# Design review: a nanobody against a bacterial anti-sigma factor antagonist

The target is a bacterial anti-sigma factor antagonist, possibly one domain of it. Proteins of this family bind anti-sigma factors and so help control which genes are transcribed. The binder is a nanobody. Structures and outcomes here are computed, not measured: each verdict on binding comes from how a structure prediction model rates the modelled interface.

Target sequence: MEIDFRTEGATLVAIVRGRMDTVNTPAFEKAVTGAIEPETTVLAFDLSGLNYICSAGLRVFLSTGKTLKSRGGQLLLAESGGPVRKVFQISGFFTLFKHFDTLDAALAQA

Starting design: QVQLQESGGGLVQPGGSLRLSCAASGTIDPDSRLGWYRQAPGKERELVASILPGGYKLYAESVEGRFTISRDNVKNTLYLQMNSLKPEDTAMYYCRDYETDSWGQGTQVTVSS

Residues are numbered sequentially along each chain, so the binder's numbers follow no antibody scheme.

The starting design sits across a strand and two helices of the target, with most of its contacts coming from CDR2. Binder L52, Y56 and L58 lie against a greasy patch built around target F5, with A27, A31, A35 and I3 nearby. P53 rests on the target's K30. The backbones of Y59 and E61 pair with the target strand at F5 and T7. Charged contacts ring this core: binder D31 with target K30, R33 with target E37, and E64 with target R6. R33 also hydrogen-bonds to the backbone of G34.

Each round applies one or two mutations to the incumbent, the best design so far. A variant predicted to bind better replaces it; otherwise the incumbent stays.

## Round 1: L52F/Y98K

As for L52F/Y98K, the binder ends up binding much worse, by prediction, and the incumbent stays. L52, in CDR2, lies against target F5 and A35, while Y98, in CDR3, only grazes target E37. With both mutations in place the model no longer settles on a trustworthy placement, so there are no new contacts to read. Phenylalanine is bulkier than leucine and may fit this patch poorly, but the pair doesn't show which change does the harm.

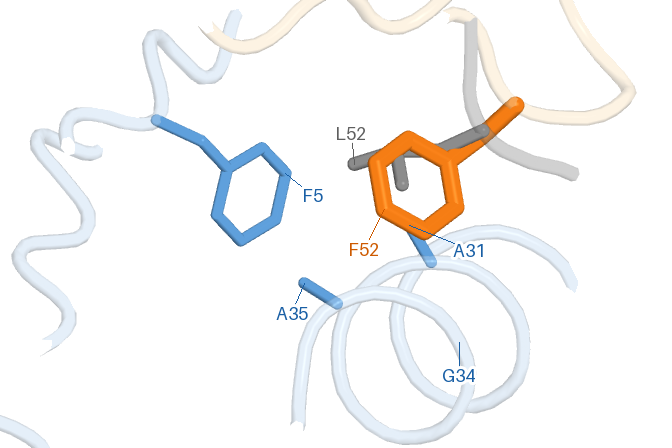
L52F near target F5, A31, G34 and A35, with the old side chain in gray, the new one in orange and the target's residues in blue. Dashes in these pictures mark polar contacts in a single prediction; the text follows the consensus of the predictions, so the two can differ.

## Round 2: Y56F/L58F

Tried Y56F/L58F; binding to the target drops sharply, per model. The incumbent is unchanged. Both residues are in CDR2. Y56 covers target I3, F5, A27 and A31, and L58 covers F5, T7 and A35. The variant has no reliable modelled placement. Y56F removes only a hydroxyl, whereas L58F adds bulk, so crowding at 58 is a plausible cause, though the two are not tested apart.

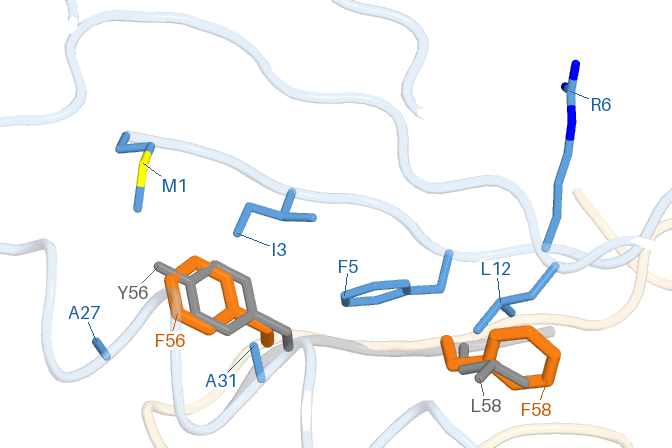
Y56F and L58F beside target residues including I3, F5, A27 and A31.

## Round 3: L58F/Y59T

On this prediction, L58F/Y59T would make binding much weaker, so the incumbent holds its place. L58 packs against target F5, T7 and A35. Its neighbor Y59 pairs backbone to backbone with F5 and T7, a contact that doesn't directly depend on its side chain. The model loses confidence in where the variant sits. Threonine is smaller than tyrosine and not aromatic, and that loss may matter alongside the bulkier F58, but the listed contacts don't settle it.

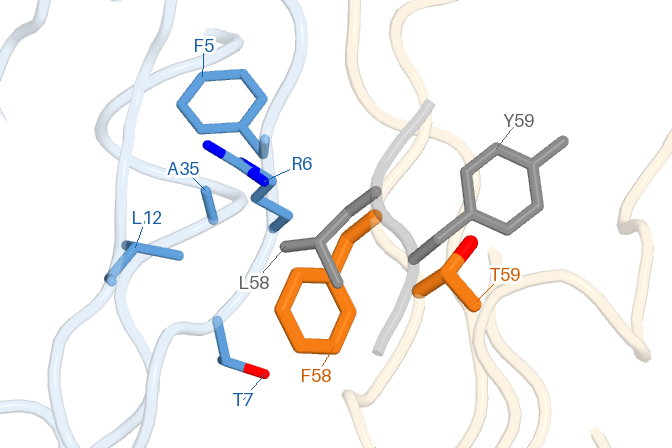
L58F and Y59T along the target strand at F5, R6 and T7, with L12 and A35 nearby.

## Round 4: L52W/L58W

L52W/L58W renders the binder far less potent at binding the target, according to the prediction, and is not carried forward. The incumbent's two leucines both touch target F5 and A35, and L58 also touches T7. Once both become tryptophan, no dependable arrangement emerges. Tryptophan is greasy enough for this patch but much larger than leucine, so a likely reading is that two such side chains overfill it.

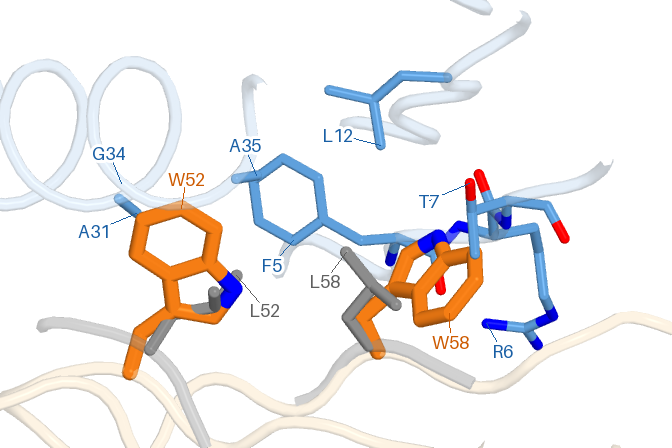
L52W and L58W, laid onto the earlier design's pose, near target F5, T7, A31 and A35.

## Round 5: P53V/K57R

As for P53V/K57R, the binder ends up binding much worse in the model's view, and the incumbent remains. P53 rests on target K30, and K57 makes only slight contact with target F5. The variant can't be placed with confidence. K57R keeps the positive charge and P53V keeps a modest greasy side chain, so neither swap looks drastic. The contacts don't explain the size of the drop.

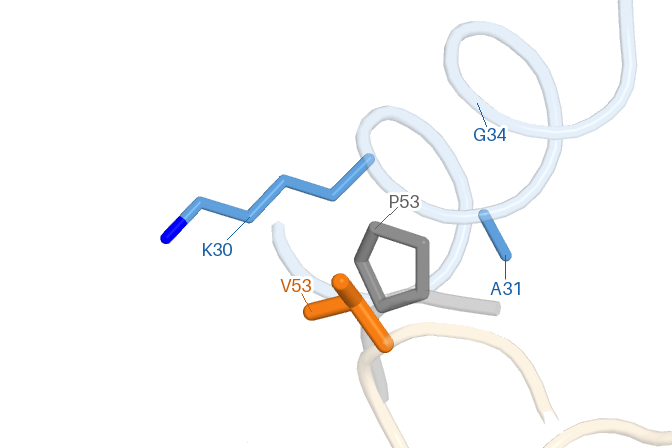
P53V facing target K30, A31 and G34.

## Round 6: P53A

Tried P53A; binding to the target rises, per model, and this variant becomes the new incumbent. It is a single mutation, so the predicted gain belongs to it. A53 still sits against target K30, as P53 did. Elsewhere, L52 now also reaches target A31, while the salt bridge between binder E64 and target R6 disappears. Alanine is smaller than proline, which may let CDR2 settle closer to the helix.

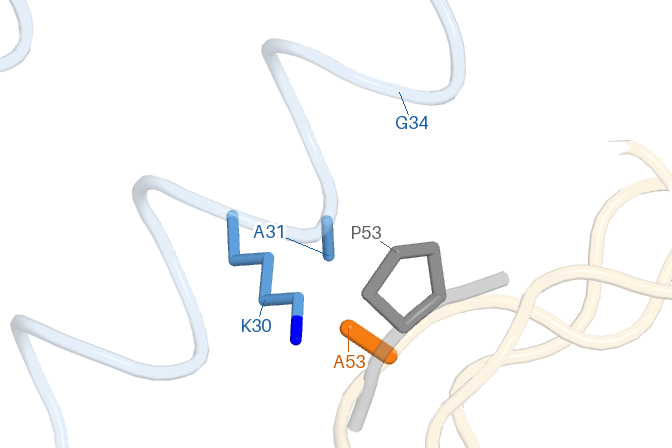
P53A at target K30, A31 and G34.

## Round 7: R33A

On this prediction, R33A would make binding much weaker, and the incumbent stays. R33, in CDR1, hydrogen-bonds to the backbone of target G34 and forms a salt bridge with target E37. Alanine can do neither, and the model gives no reliable placement for the variant. The lost charge opposite E37 is a reasonable explanation in this design, where nothing else makes a firm contact with that residue.

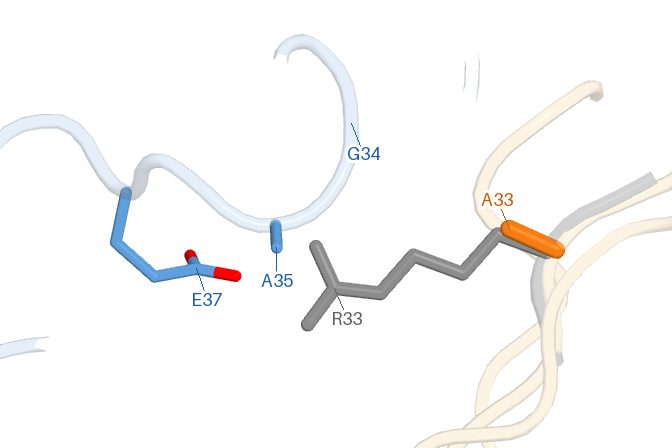
R33A, laid onto the earlier design's pose, near target G34, A35 and E37.

## Round 8: D31P/Y56D

D31P/Y56D renders the binder far less potent at binding the target, by the model's estimate. The incumbent is kept. D31 forms a salt bridge with target K30, and Y56 now covers E2, I3, F5, A27 and A31 on the target. The variant yields no interface worth reading. D31P removes a charge that suits K30, and Y56D puts a charge into largely greasy surroundings. Either could hurt, and the round can't say which does.

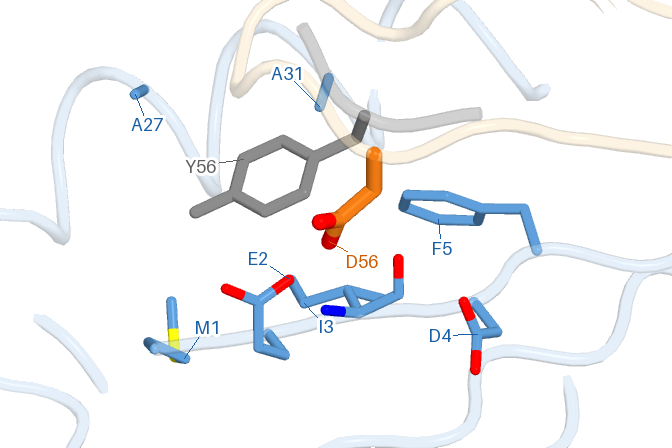
Y56D, laid onto the earlier design's pose, among target residues including E2, I3, F5, A27 and A31.

## Round 9: L52V/L58Y

As for L52V/L58Y, the binder ends up binding much worse, on the computed evidence, and the incumbent carries on. L52 touches target F5, A31 and A35, and L58 touches F5 and T7. The modelled placement becomes unreliable. Valine is a little smaller than leucine, while tyrosine is larger and carries a polar hydroxyl. The likely lesson is that this patch is sensitive to size, but the two positions remain entangled.

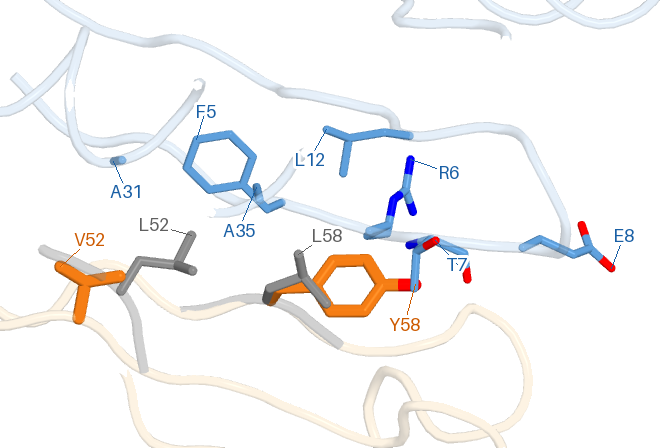
L52V and L58Y, laid onto the earlier design's pose, near target F5, T7, A31 and A35.

## Round 10: Y56W/Y98W

Tried Y56W/Y98W; binding to the target rises, per model, and the double mutant becomes the incumbent. W56 keeps all of Y56's contacts, adds M1 and F28 on the target, and hydrogen-bonds to the backbone of M1. W98 still only brushes target E37, much as Y98 did. The E64 salt bridge with target R6 returns, while the one between D31 and target K30 is lost. The larger aromatic surface at 56 probably helps, but the mutations arrive together, so the gain can't be assigned to it alone.

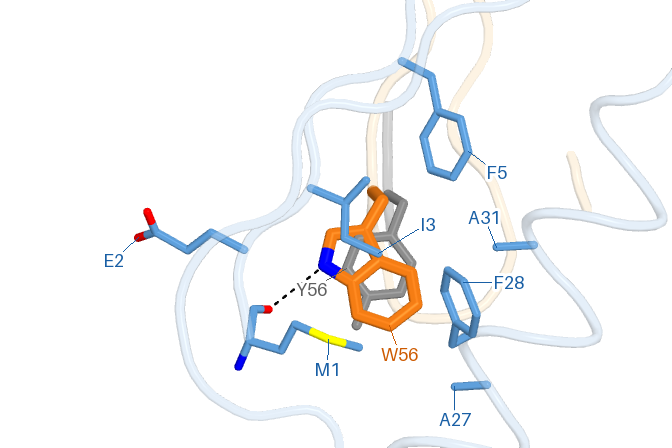
Y56W with target M1, E2, I3, F5, A27, F28 and A31.

## Round 11: R33A/W98Q

On this prediction, R33A/W98Q would make binding stronger, and the pair is carried forward as the incumbent. A33 makes no steady contact with the target, so R33's links to G34 and E37 are gone. Q98 now packs on G34 and hydrogen-bonds to its backbone. Binder Y37, a framework residue, takes up E37 through packing and a hydrogen bond, and D31 regains its salt bridge with target K30. W56 loses its contact with E2.

R33A fared badly on its own in Round 7. Here the new polar contacts may compensate for the missing arginine, though the change at 56 also separates the two backgrounds.

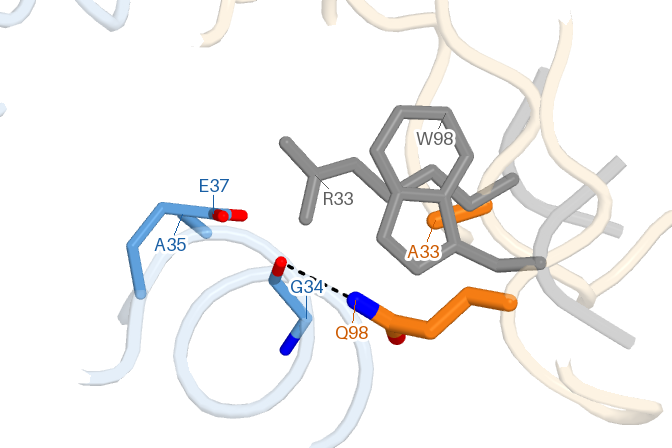
R33A and W98Q near target G34, A35 and E37.

## Round 12: D31H/L52V

D31H/L52V renders the binder far less potent at binding the target, as modelled, and the incumbent is retained. D31 forms a salt bridge with target K30, and L52 packs against F5, A31 and A35. The variant has no dependable placement. Histidine lacks the negative charge that pairs with K30, and valine offers less greasy surface than leucine. Both changes point the wrong way, but their shares can't be separated.

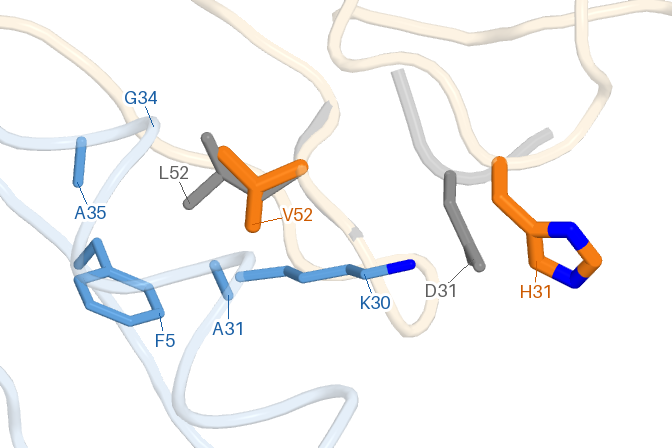
D31H and L52V, laid onto the earlier design's pose, near target F5, K30, A31 and A35.

## Round 13: W56E/R96F

As for W56E/R96F, the binder ends up binding much worse, the model predicts, leaving the incumbent in place. W56 spans target M1, I3, F5, A27, F28 and A31, and hydrogen-bonds to M1's backbone. R96, in CDR3, has only a faint contact with target E37. Confidence in the complex collapses. A charged glutamate is probably a poor match for the greasy surface under W56, although R96F could contribute.

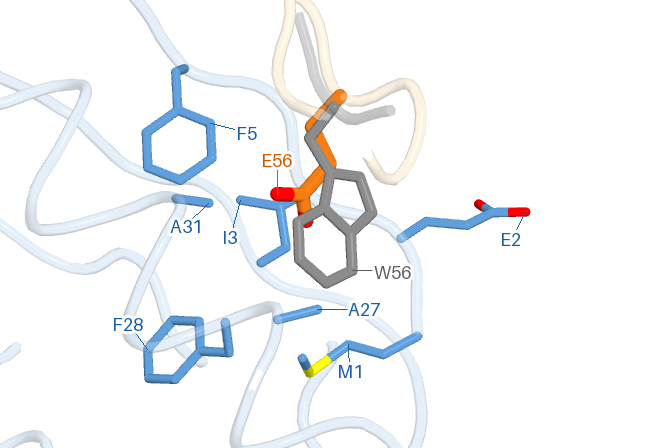
W56E, laid onto the earlier design's pose, near target M1, I3, F5, A27, F28 and A31.

## Round 14: W56V/L58E

Tried W56V/L58E; binding to the target drops sharply, per model. The incumbent doesn't change. W56 has the broad contacts just described, and L58 lies against target F5, R6, T7 and A35. The variant finds no convincing placement. Valine gives up the aromatic ring and much of the surface at 56, while glutamate brings a charge to a position that otherwise touches F5 and A35. Together these probably weaken the greasy core, in proportions unknown.

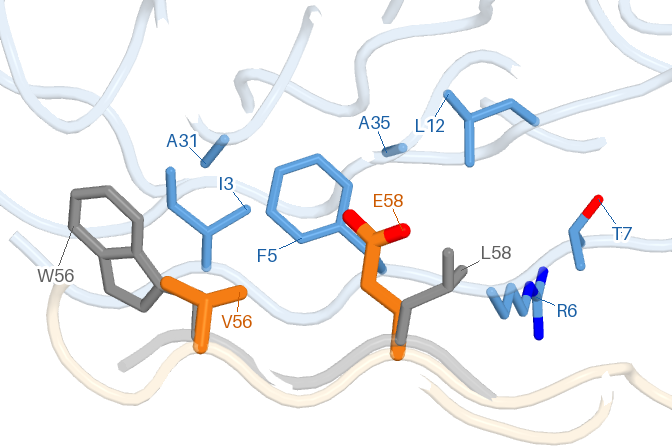
W56V and L58E, laid onto the earlier design's pose, near target I3, F5, T7, A31 and A35.

## Round 15: L52N/K57R

On this prediction, L52N/K57R would make binding much weaker, and the incumbent survives. L52 packs on target F5, A31 and A35, and K57 now pairs backbone to backbone with F5. No trustworthy interface is modelled for the variant. Asparagine is polar where leucine's greasy side chain meets F5 and the alanines, a likely mismatch. K57R keeps its charge, and the contacts give no clear reason for it to hurt.

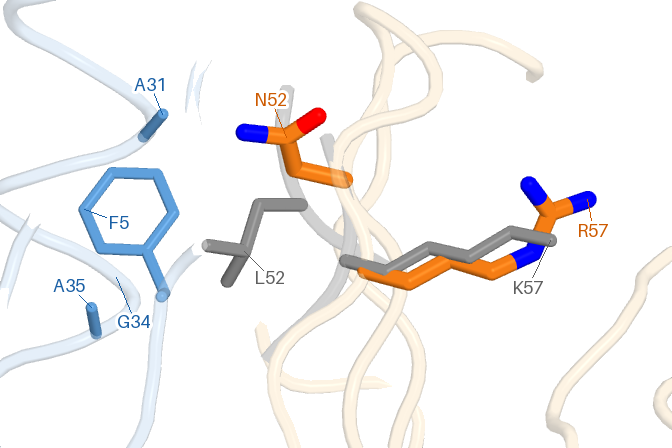
L52N and K57R, laid onto the earlier design's pose, near target F5, A31, G34 and A35.

## Round 16: A53L/Y59L

A53L/Y59L renders the binder far less potent at binding the target, per the prediction, so the incumbent stands. A53 sits on target K30 and A31, and Y59 pairs through its backbone with F5 and T7. The model can't place the variant reliably. Leucine is considerably larger than alanine and may crowd the helix at 53. Y59L also removes an aromatic ring, whose role the listed contacts don't reveal.

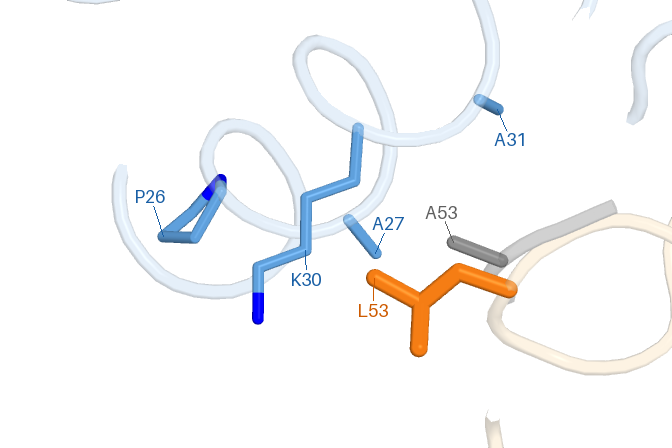
A53L, laid onto the earlier design's pose, near target P26, A27, K30 and A31.

## Round 17: W56Y

As for W56Y, the binder ends up binding about as well as before, in the model's estimate, and the incumbent with W56 is kept. Y56 gives up the hydrogen bond to M1's backbone and the packing on M1, A27 and F28. It keeps I3, F5 and A31 and regains E2. L52 picks up target G34, while A53 lets go of A31. Both side chains are large aromatics, which may be why the exchange costs so little.

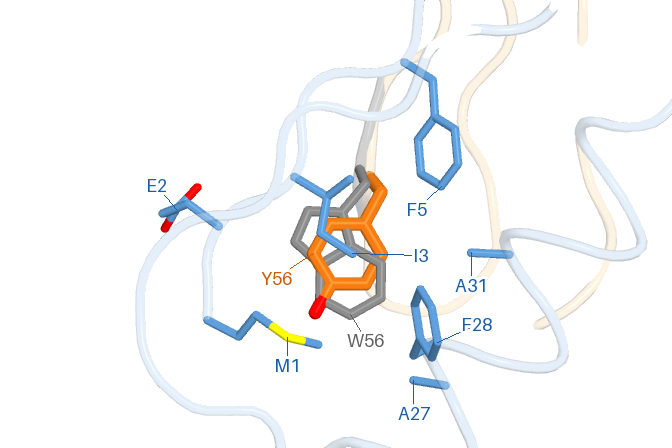
W56Y near target M1, E2, I3, F5, A27, F28 and A31.

## Round 18: L52V/Y59F

Tried L52V/Y59F; binding to the target drops sharply, per model, and the incumbent is untouched. L52 packs on target F5, A31 and A35, and Y59 pairs with F5 and T7 through its backbone. The variant's placement is not credible to the model. On paper both changes are small: valine is slightly shorter than leucine, and phenylalanine lacks only tyrosine's hydroxyl. The contacts don't account for so large a fall.

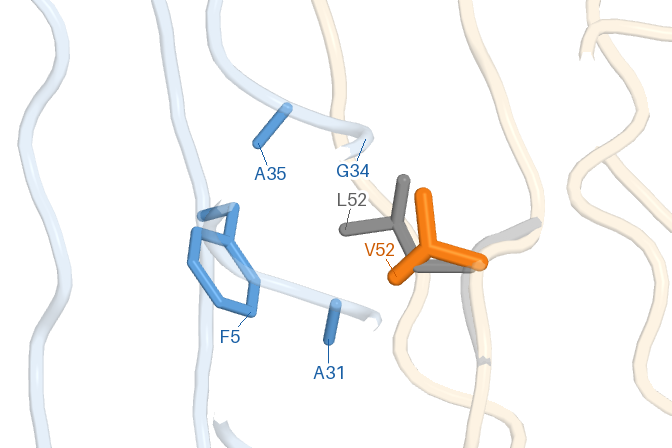
L52V, laid onto the earlier design's pose, near target F5, A31, G34 and A35.

## Round 19: A53P/Y59W

On this prediction, A53P/Y59W would make binding much weaker, and the incumbent remains the best design. A53 touches target K30 and A31, and Y59 pairs backbone to backbone with F5 and T7. Again no confident arrangement results. A53P restores the residue the starting design carried, so proline is not ruled out in every background. Tryptophan's extra size at 59 may be the larger burden, but that is untested alone.

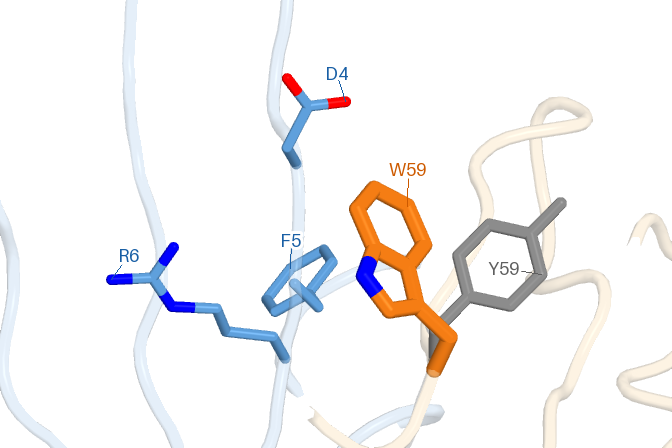
Y59W near target D4, F5 and R6.

## The final design

The best design is the one set in Round 11. It carries R33A/P53A/Y56W/Y98Q relative to the start, and is predicted to bind far better than the starting design.

Final design: QVQLQESGGGLVQPGGSLRLSCAASGTIDPDSALGWYRQAPGKERELVASILAGGWKLYAESVEGRFTISRDNVKNTLYLQMNSLKPEDTAMYYCRDQETDSWGQGTQVTVSS

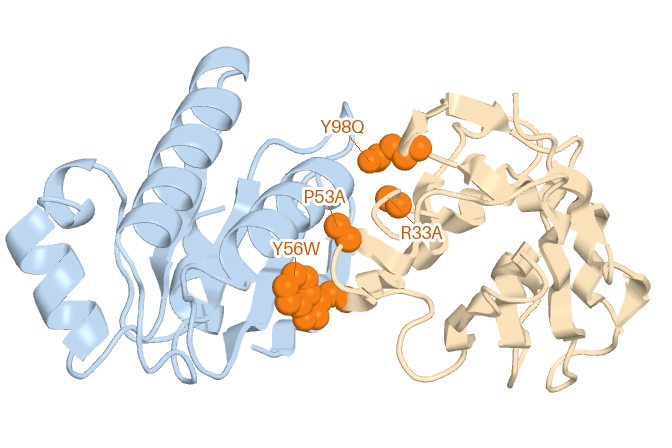
The whole final complex, with the target in pale blue, the binder in pale orange and the side chains that differ from the start as orange spheres.

## What this target wants from a binder

The predictions favor a CDR2 that lays a greasy surface over target F5 and the helix alanines. Positions 52 and 58 carry much of it, and leucine is the best choice seen at both. At 52, phenylalanine, tryptophan, valine and asparagine all come with large predicted losses; at 58, so do phenylalanine, tryptophan, tyrosine and glutamate. Every one of those trials has a second mutation, so the case for leucine is consistent rather than isolated.

Position 56 favors a large aromatic. Tryptophan and tyrosine come out about equal when compared directly, while aspartate, glutamate and valine appear only in failing pairs. Y56F also fails, but alongside L58F, so it remains open.

Position 53 favors something small. Alanine beats proline in the one clean test, and valine, leucine and a return to proline all fail in company. Y59 is best left alone: threonine, leucine, phenylalanine and tryptophan each sit in a failing pair, even though its listed contacts run through the backbone. K57 is also safer unchanged, since K57R fails twice, each time with a partner.

At the edge, the target offers K30, E37 and the backbone of G34. An acid at 31 suits K30, though a design without that salt bridge still improved in Round 10. For G34 and E37, polar side chains are favored, and there is more than one way to supply them: R33 in the early designs, or Q98 with Y37 in the final one. Removing R33 is predicted to be costly in one background and acceptable in another, so it should be judged together with positions 56 and 98.

Above all, the predictions advise against putting charge into the greasy core, against adding bulk at 52 or 58, and against changing two core positions at once when the aim is to learn which one matters.